Q: The target is a luciferase-like monooxygenase family protein from Actinomycetes: MGESKLNRYGVWKGGPVTPEQARTIEDLGYGSVWVGGVFTADLAYVEPLLAVTENLTVASGIVNIWTSPVDEIAAAFHRIEAAYPGRFLLGVGAGHPEASAEYRKPYDALVEYLDGLDAAGVPKERRVLAALGPRC

The starting antibody Fv, numbered sequentially along each chain: VH: EVQLVESGGGLVQPGGSLRLSCAASGYTVSNHATHWVRQAPGKGLEWVGYNYPSKGSSNYNEKFKGRFTISSDKSKNTAYLQMNSLRAEDTAVYYCSRGYGKALFEYWGQGTLVTVSS VL: DIQMTQSPSSLSASVGDRVTITCRASQAVYISLAWYQQKPGKAPKLLIYSASYLQTGVPSRFSGSGSGTDFTLTISSLQPEDFATYYCQEYRTFPWTFGQGTKVEIK

Co-folded model of the target and the binder:
Amino acid sequence: MGESKLNRYGVWKGGPVTPEQARTIEDLGYGSVWVGGVFTADLAYVEPLLAVTENLTVASGIVNIWTSPVDEIAAAFHRIEAAYPGRFLLGVGAGHPEASAEYRKPYDALVEYLDGLDAAGVPKERRVLAALGPRC
Amino acid sequence: EVQLVESGGGLVQPGGSLRLSCAASGYTVSNHATHWVRQAPGKGLEWVGYNYPSKGSSNYNEKFKGRFTISSDKSKNTAYLQMNSLRAEDTAVYYCSRGYGKALFEYWGQGTLVTVSS
Amino acid sequence: DIQMTQSPSSLSASVGDRVTITCRASQAVYISLAWYQQKPGKAPKLLIYSASYLQTGVPSRFSGSGSGTDFTLTISSLQPEDFATYYCQEYRTFPWTFGQGTKVEIK
Repeated sequence: MGESKLNRYGVWKGGPVTPEQARTIEDLGYGSVWVGGVFTADLAYVEPLLAVTENLTVASGIVNIWTSPVDEIAAAFHRIEAAYPGRFLLGVGAGHPEASAEYRKPYDALVEYLDGLDAAGVPKERRVLAALGPRC
Repeated sequence: EVQLVESGGGLVQPGGSLRLSCAASGYTVSNHATHWVRQAPGKGLEWVGYNYPSKGSSNYNEKFKGRFTISSDKSKNTAYLQMNSLRAEDTAVYYCSRGYGKALFEYWGQGTLVTVSS
Repeated sequence: DIQMTQSPSSLSASVGDRVTITCRASQAVYISLAWYQQKPGKAPKLLIYSASYLQTGVPSRFSGSGSGTDFTLTISSLQPEDFATYYCQEYRTFPWTFGQGTKVEIK
């Protein structure tokens, strides 16, 4: 195979990724970019990155279930999938609560959110679940 | 280095057929989308369509649907534009391009002229 | 289909001038907008992608701006090699469409 070894690896960025950065990441041979700091449920930042790359996978790292309604995220996933089949991974998570009582609540909320994604037809293999571990 | 070279243009009568070739070097044609864009003499640019062989994906400007087909031959590392039922308004320089995503045209061939005339 | 309208259709300018070309989309294309330069007898050359990002190897005197429906290509100080025809192109919705072109000529 003539592929770069880096295509098995992704790049994670804690803030917005520009179209120019997405092209650079692909040109270096990486297979994916994980975008932190998602601020809207419409995931409008995703298509501009996919439009300027050939094979790069873009992933949310992560969608916060508390601020992102499941039906809006599912609609955005299907919009992106229709235009760029197989090139978006939906990372979701609840964050890490400060108290133990809230820890149980985030687990239940995440399960309910994943059930909502199931009901909306988002394939399980296209999701990545953030661990409910230490904060930051 | 990525290079694209079109060939196969020429004079053809209305109703005729012609196949254009886009020979690629510096990359593998089946792993990328190949687009065709045309330009009538003295006119602007018009997107024809694309084919991405390894993904089994294609899309065409509806204006040409049913008459034009984009294909490739992996063994020759070449893409093709098959044009059928040609009309005078199909007279143009035809370019092939390797596009990013859906249609960001970074690499272009030199173009090949197709003239459709009695 | 999205129609792309460029303005002006042509202009005359001198070396050193600031040149501005506009492109209007009939429907919102967000930032899925590219600019190309074409010289006679040559294939188009990509200048700007995603409305405002400079393609590798393109001089910094070229810049793009806009989002949604209204876009601008600016050449801050026109050089002799910049006399060409410029096209905008949307890549939001099939079929991809180009503007009709703006010819920049020497005054």

A: The structures and binding effects, however believable, are computed rather than measured.

Q: The first candidate changes light-chain L:Tyr49 to Glu and L:Ser50 to Tyr. Framework L:Tyr49 rests against the target's Pro19, Arg23 and Val52, and L:Ser50, in CDR-L2, against Pro19. What happens?

A: Predicted affinity decreases sharply, and no reliable pose emerges. Charge beside nonpolar residues or crowding at Pro19 could be responsible. The start remains the baseline.

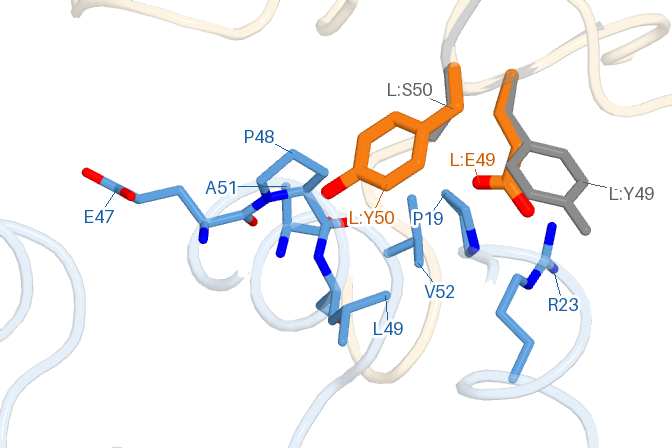
L:Tyr49 to Glu and L:Ser50 to Tyr near Pro19, Arg23 and Val52, with old side chains gray, new ones orange and target residues blue. Dashes in these pictures mark polar contacts in a single prediction; the text counts only contacts that most of the models share.

Q: What about heavy-chain H:His32 to Asn with L:Ile31 to Val? In CDR-H1, the histidine hydrogen-bonds to Glu54; in CDR-L1, the isoleucine touches Pro48.

A: The pair is expected to hurt badly and is dropped. The binder cannot be placed with confidence, but the shorter side chains may fall short of their partners.

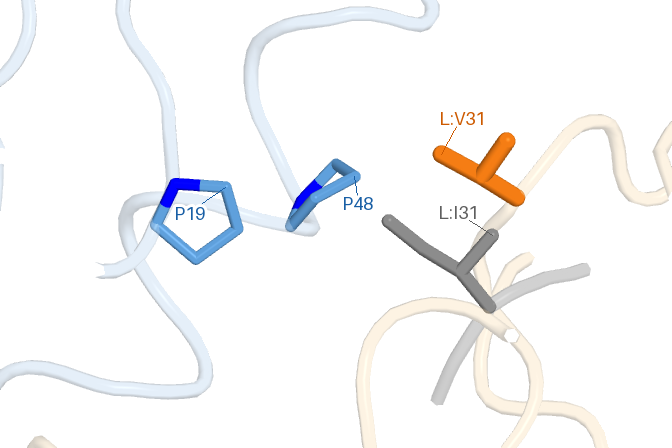
L:Ile31 to Val beside Pro19 and Pro48.

Q: And H:Lys55 to Asp with L:Ser50 to Ala? The CDR-H2 lysine grazes target Asn55, while the serine meets Pro19.

A: Predicted binding is essentially unchanged, so the baseline stays. H:Asp55 brushes Pro85 and L:Ala50 still meets Pro19, suggesting that the serine hydroxyl is dispensable.

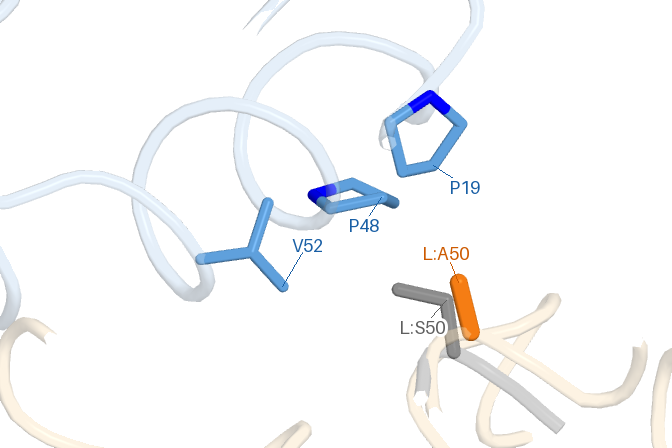
L:Ser50 to Ala among Pro19, Pro48 and Val52.

Q: How does H:Lys55 to Tyr fare alone, given that faint contact with Asn55?

A: It is predicted to be deleterious and is discarded. No dependable pose results, and the lysine's slight contact does not explain why.

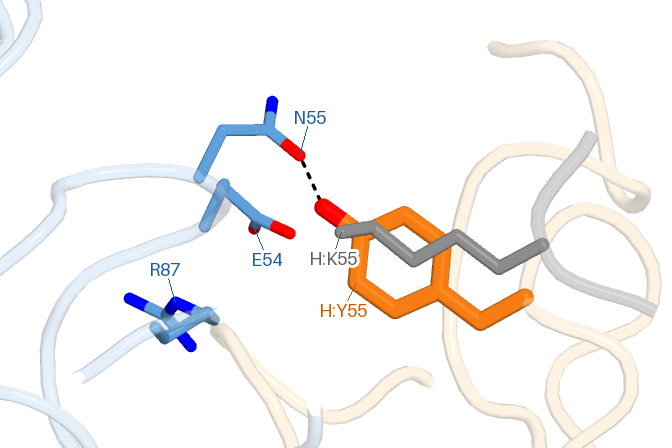
H:Lys55 to Tyr near Glu54, Asn55 and Arg87.

Q: Next come H:His32 to Arg and L:Tyr49 to His, replacing the hydrogen bond to Glu54 and the ring against Pro19, Arg23 and Val52. What follows?

A: Predicted affinity increases, making this the baseline. H:Arg32 forms a salt bridge with Glu54, and L:His49 hydrogen-bonds to Glu20. H:Lys55 and H:Lys102 also reach the target backbone. Both edits plausibly suit these acidic residues, though neither can be credited separately.

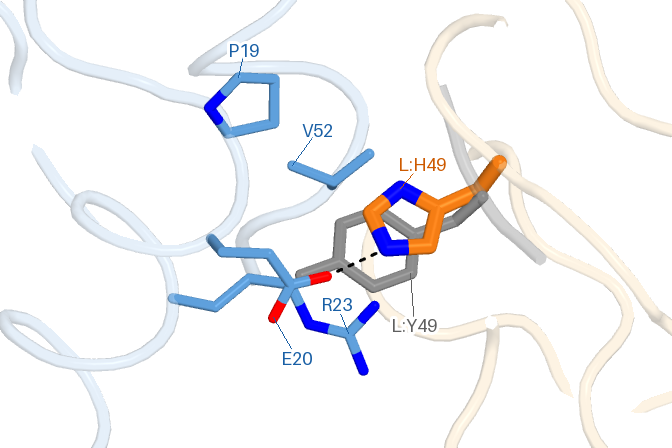
L:Tyr49 to His among Pro19, Glu20, Arg23 and Val52.

Q: Consider H:Tyr100 to His with L:Tyr91 to Arg. In CDR-H3, H:Tyr100 lies against Arg23, Val52 and Glu54 and hydrogen-bonds to Asp27; in CDR-L3, L:Tyr91 covers Ala51.

A: These edits are expected to reduce affinity and are not kept. H:His100 and L:Arg91 hydrogen-bond to the backbone of Val52 and Ala51, respectively, but the binder shifts and H:Arg32 loses its salt bridge. Polar groups may be poor replacements over this nonpolar patch.

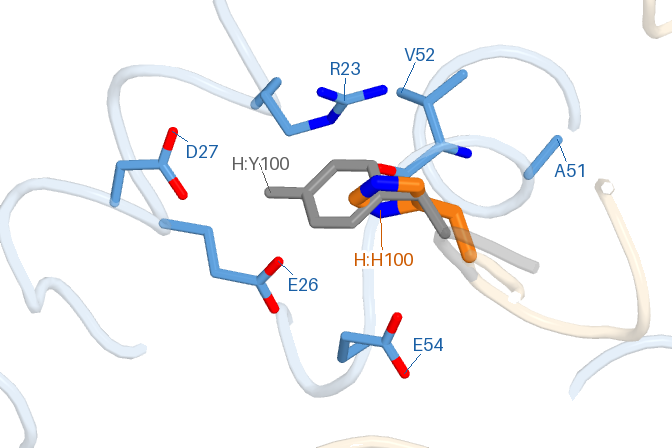
H:Tyr100 to His with Arg23, Asp27, Val52 and Glu54.

Q: What of L:Ser32 to Gly with L:Tyr53 to Phe? The CDR-L1 serine skims Pro48, and the CDR-L2 tyrosine contacts Thr18, Pro19 and Glu20.

A: Predicted binding is reduced, so the baseline holds. L:Gly32 has no lasting contact, L:Phe53 sits on Pro19 and Pro48, and H:Lys102 loses its hydrogen bond to Ala83. Glycine may loosen its loop, or the missing hydroxyl may matter.

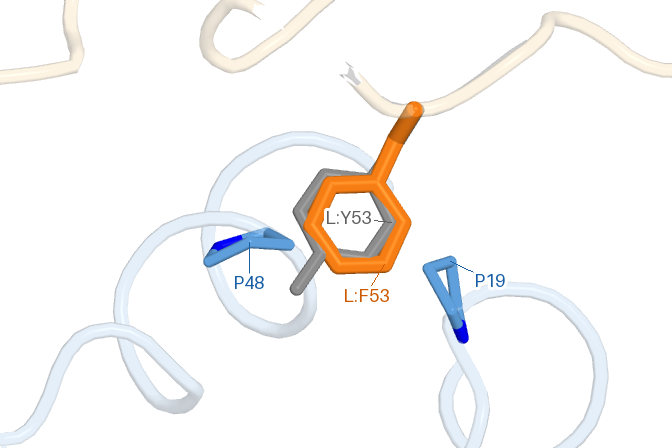
L:Tyr53 to Phe beside Pro19 and Pro48.

Q: Suppose the only edit is L:Tyr53 to Ser, removing the ring from Thr18, Pro19 and Glu20?

A: That is predicted to be neutral and is not adopted. L:Ser53 touches Glu20; L:His49 loses its hydrogen bond there, while H:Tyr100 gains one to Glu26. The ring appears dispensable in this baseline.

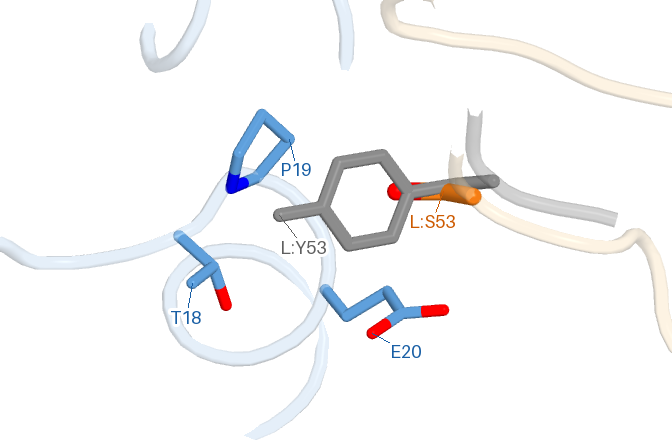
L:Tyr53 to Ser near Thr18, Pro19 and Glu20.

Q: What about H:Ala103 to Trp and L:Ser50 to Trp? The CDR-H3 alanine sits against Ala51, the serine against Pro19.

A: A steep decrease in predicted affinity rules this candidate out. There is no trustworthy pose; tryptophan probably overfills one or both sites.

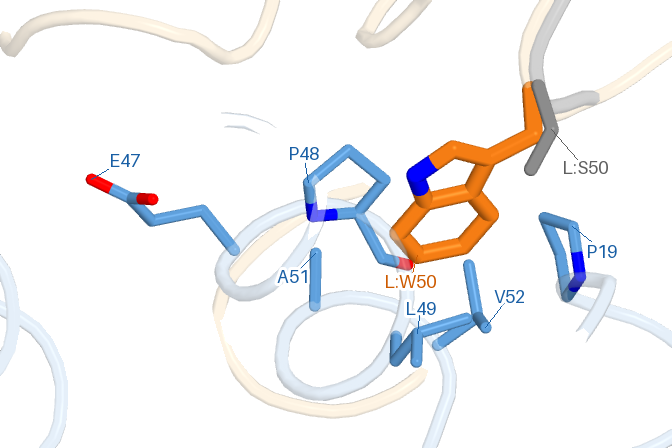
L:Ser50 to Trp near Pro19, Pro48 and Val52.

Q: Within CDR-H3, take H:Gly99 to Ser and H:Lys102 to Pro. The glycine grazes Glu54, while the lysine contacts Tyr84 and hydrogen-bonds to the Ala83 backbone.

A: Together they are expected to enhance affinity, and they join the baseline. H:Ser99 still only grazes Glu54, and H:Pro102 nestles against Ala51 and Tyr84. The binder shifts, bringing H:Leu104 onto Ala51 and L:Tyr30 onto Glu47 and Arg79, while Glu54 loses its bonds to H:Arg32, H:Tyr52 and H:Lys55. A stiffer loop and new packing may outweigh those losses.

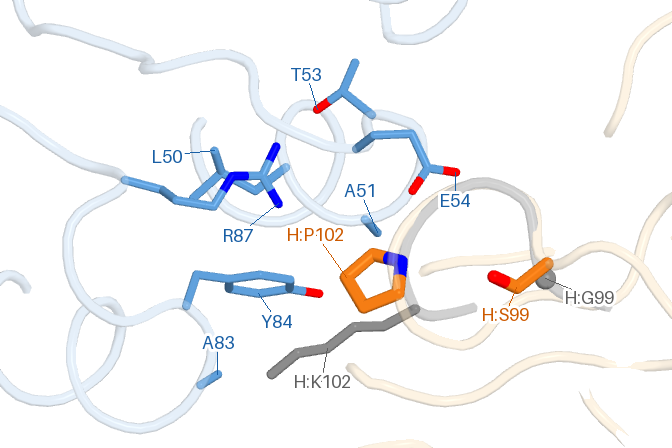
H:Gly99 to Ser and H:Lys102 to Pro near Ala51, Glu54, Ala83 and Tyr84.

Q: How about H:Arg32 to Lys with L:Tyr53 to Val? The arginine now leans on Glu54, the tyrosine on Pro19 and Pro48.

A: The combination is expected to hurt and is set aside. H:Lys32 makes a salt bridge with Glu54, but L:Val53 leaves the prolines for Glu20. As the pose moves, H:Leu104 and L:Tyr30 lose their recent contacts, which the salt bridge apparently cannot offset.

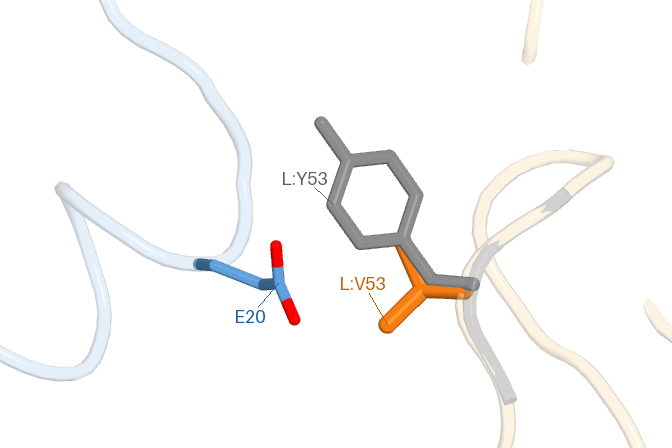
L:Tyr53 to Val beside Glu20.

Q: And H:Gly101 to Asp with H:Leu104 to Lys, both in CDR-H3? The glycine's backbone hydrogen-bonds to Glu54, and the leucine covers Ala51.

A: Predicted binding is greatly reduced, leaving the baseline in place. No credible pose is found. Aspartate may repel Glu54, and lysine may bury a charge against Ala51.

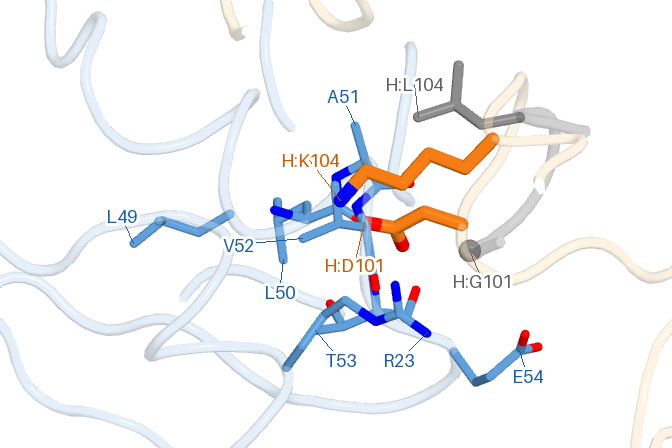
H:Gly101 to Asp and H:Leu104 to Lys near Ala51, Val52 and Glu54.

Q: What does H:Tyr100 to Phe do? Here the tyrosine lies against Arg23 and Val52, also hydrogen-bonding to Arg23.

A: Predicted affinity barely moves, and the tyrosine stays. H:Phe100 preserves the packing without the hydrogen bond, so the hydroxyl seems to add little.

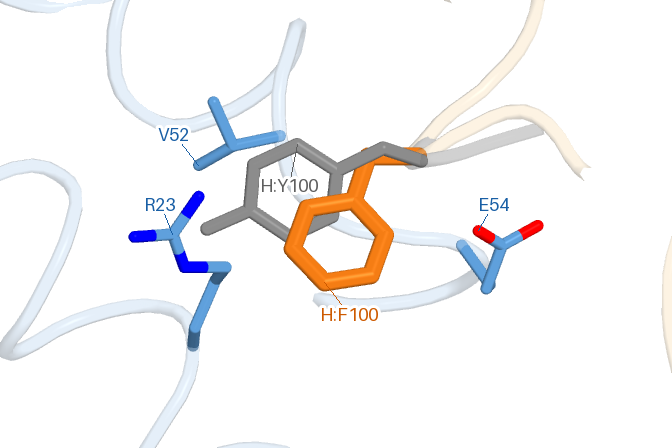
H:Tyr100 to Phe with Arg23, Val52 and Glu54.

Q: What if H:Tyr100 to Phe comes with L:Tyr53 to Leu, replacing the ring on Pro19 and Pro48?

A: This is predicted to be strongly deleterious and is rejected. H:Phe100 packs as before, but L:Leu53 moves to Glu20. The shifted pose restores the H:Arg32 salt bridge while breaking the H:Leu104 contact with Ala51 and those of L:Tyr30 with Glu47 and Arg79. Since phenylalanine alone changes little, leucine is the likely cause, perhaps because this pose relies on a ring at the prolines.

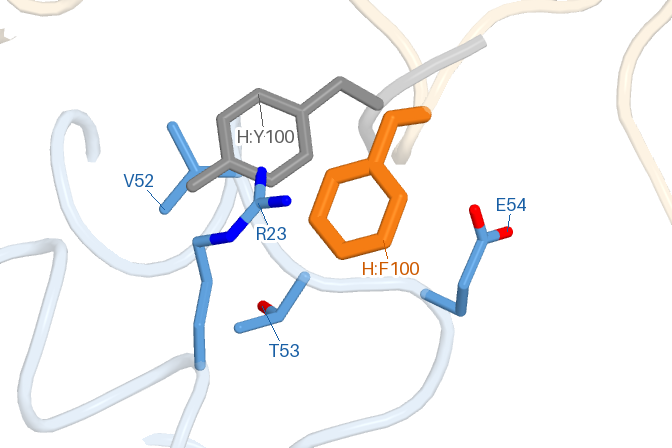
H:Tyr100 to Phe near Arg23, Val52, Thr53 and Glu54.

Q: And H:Tyr100 to Met, at that same contact with Arg23 and Val52?

A: The edit is expected to help and enters the baseline. H:Met100 packs against both residues. H:Tyr52 and H:Lys55 regain hydrogen bonds to Glu54, though H:Pro102 leaves Ala51. A flexible nonpolar chain may let the loop settle better than either aromatic ring does.

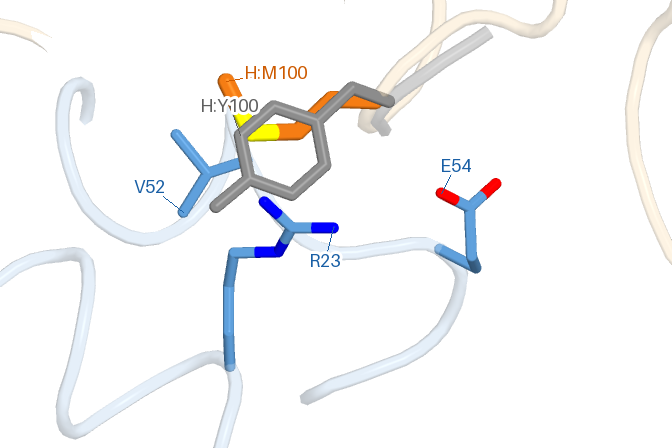
H:Tyr100 to Met with Arg23, Val52 and Glu54.

Q: Which design is best overall?

A: The latest baseline, whose predicted binding is greatly improved over the start. It carries H:His32 to Arg, H:Gly99 to Ser, H:Tyr100 to Met, H:Lys102 to Pro and L:Tyr49 to His: VH: EVQLVESGGGLVQPGGSLRLSCAASGYTVSNRATHWVRQAPGKGLEWVGYNYPSKGSSNYNEKFKGRFTISSDKSKNTAYLQMNSLRAEDTAVYYCSRSMGPALFEYWGQGTLVTVSS VL: DIQMTQSPSSLSASVGDRVTITCRASQAVYISLAWYQQKPGKAPKLLIHSASYLQTGVPSRFSGSGSGTDFTLTISSLQPEDFATYYCQEYRTFPWTFGQGTKVEIK

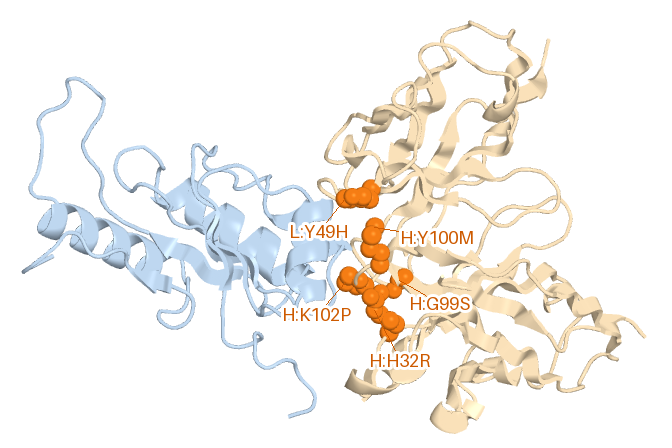
The final complex, with the target pale blue, the binder pale orange and side chains differing from the start as orange spheres.

Q: What does this target want from a binder?

A: The predictions favor nonpolar packing on its helices: flexible H:Met100 on Arg23 and Val52, H:Leu104 on Ala51, L:Ile31 on Pro48, and the rings of L:His49 and L:Tyr53 on Pro19. Nearby, H:Pro102 meets Tyr84, and L:Tyr30 lies against Glu47 and Arg79.

Around that packing, they favor complementary polar groups. In the final model, Glu54 takes a salt bridge from H:Arg32 and hydrogen bonds from H:Tyr52, H:Lys55 and the H:Gly101 backbone, while H:Glu106 pairs with Arg23.

They disfavor tyrosine at H:55 and branched aliphatic residues at L:53 in the final pose. On the weaker evidence of paired edits, they also argue against bulk at L:50 or H:103, and against new charges at L:49, L:91, H:101 or H:104.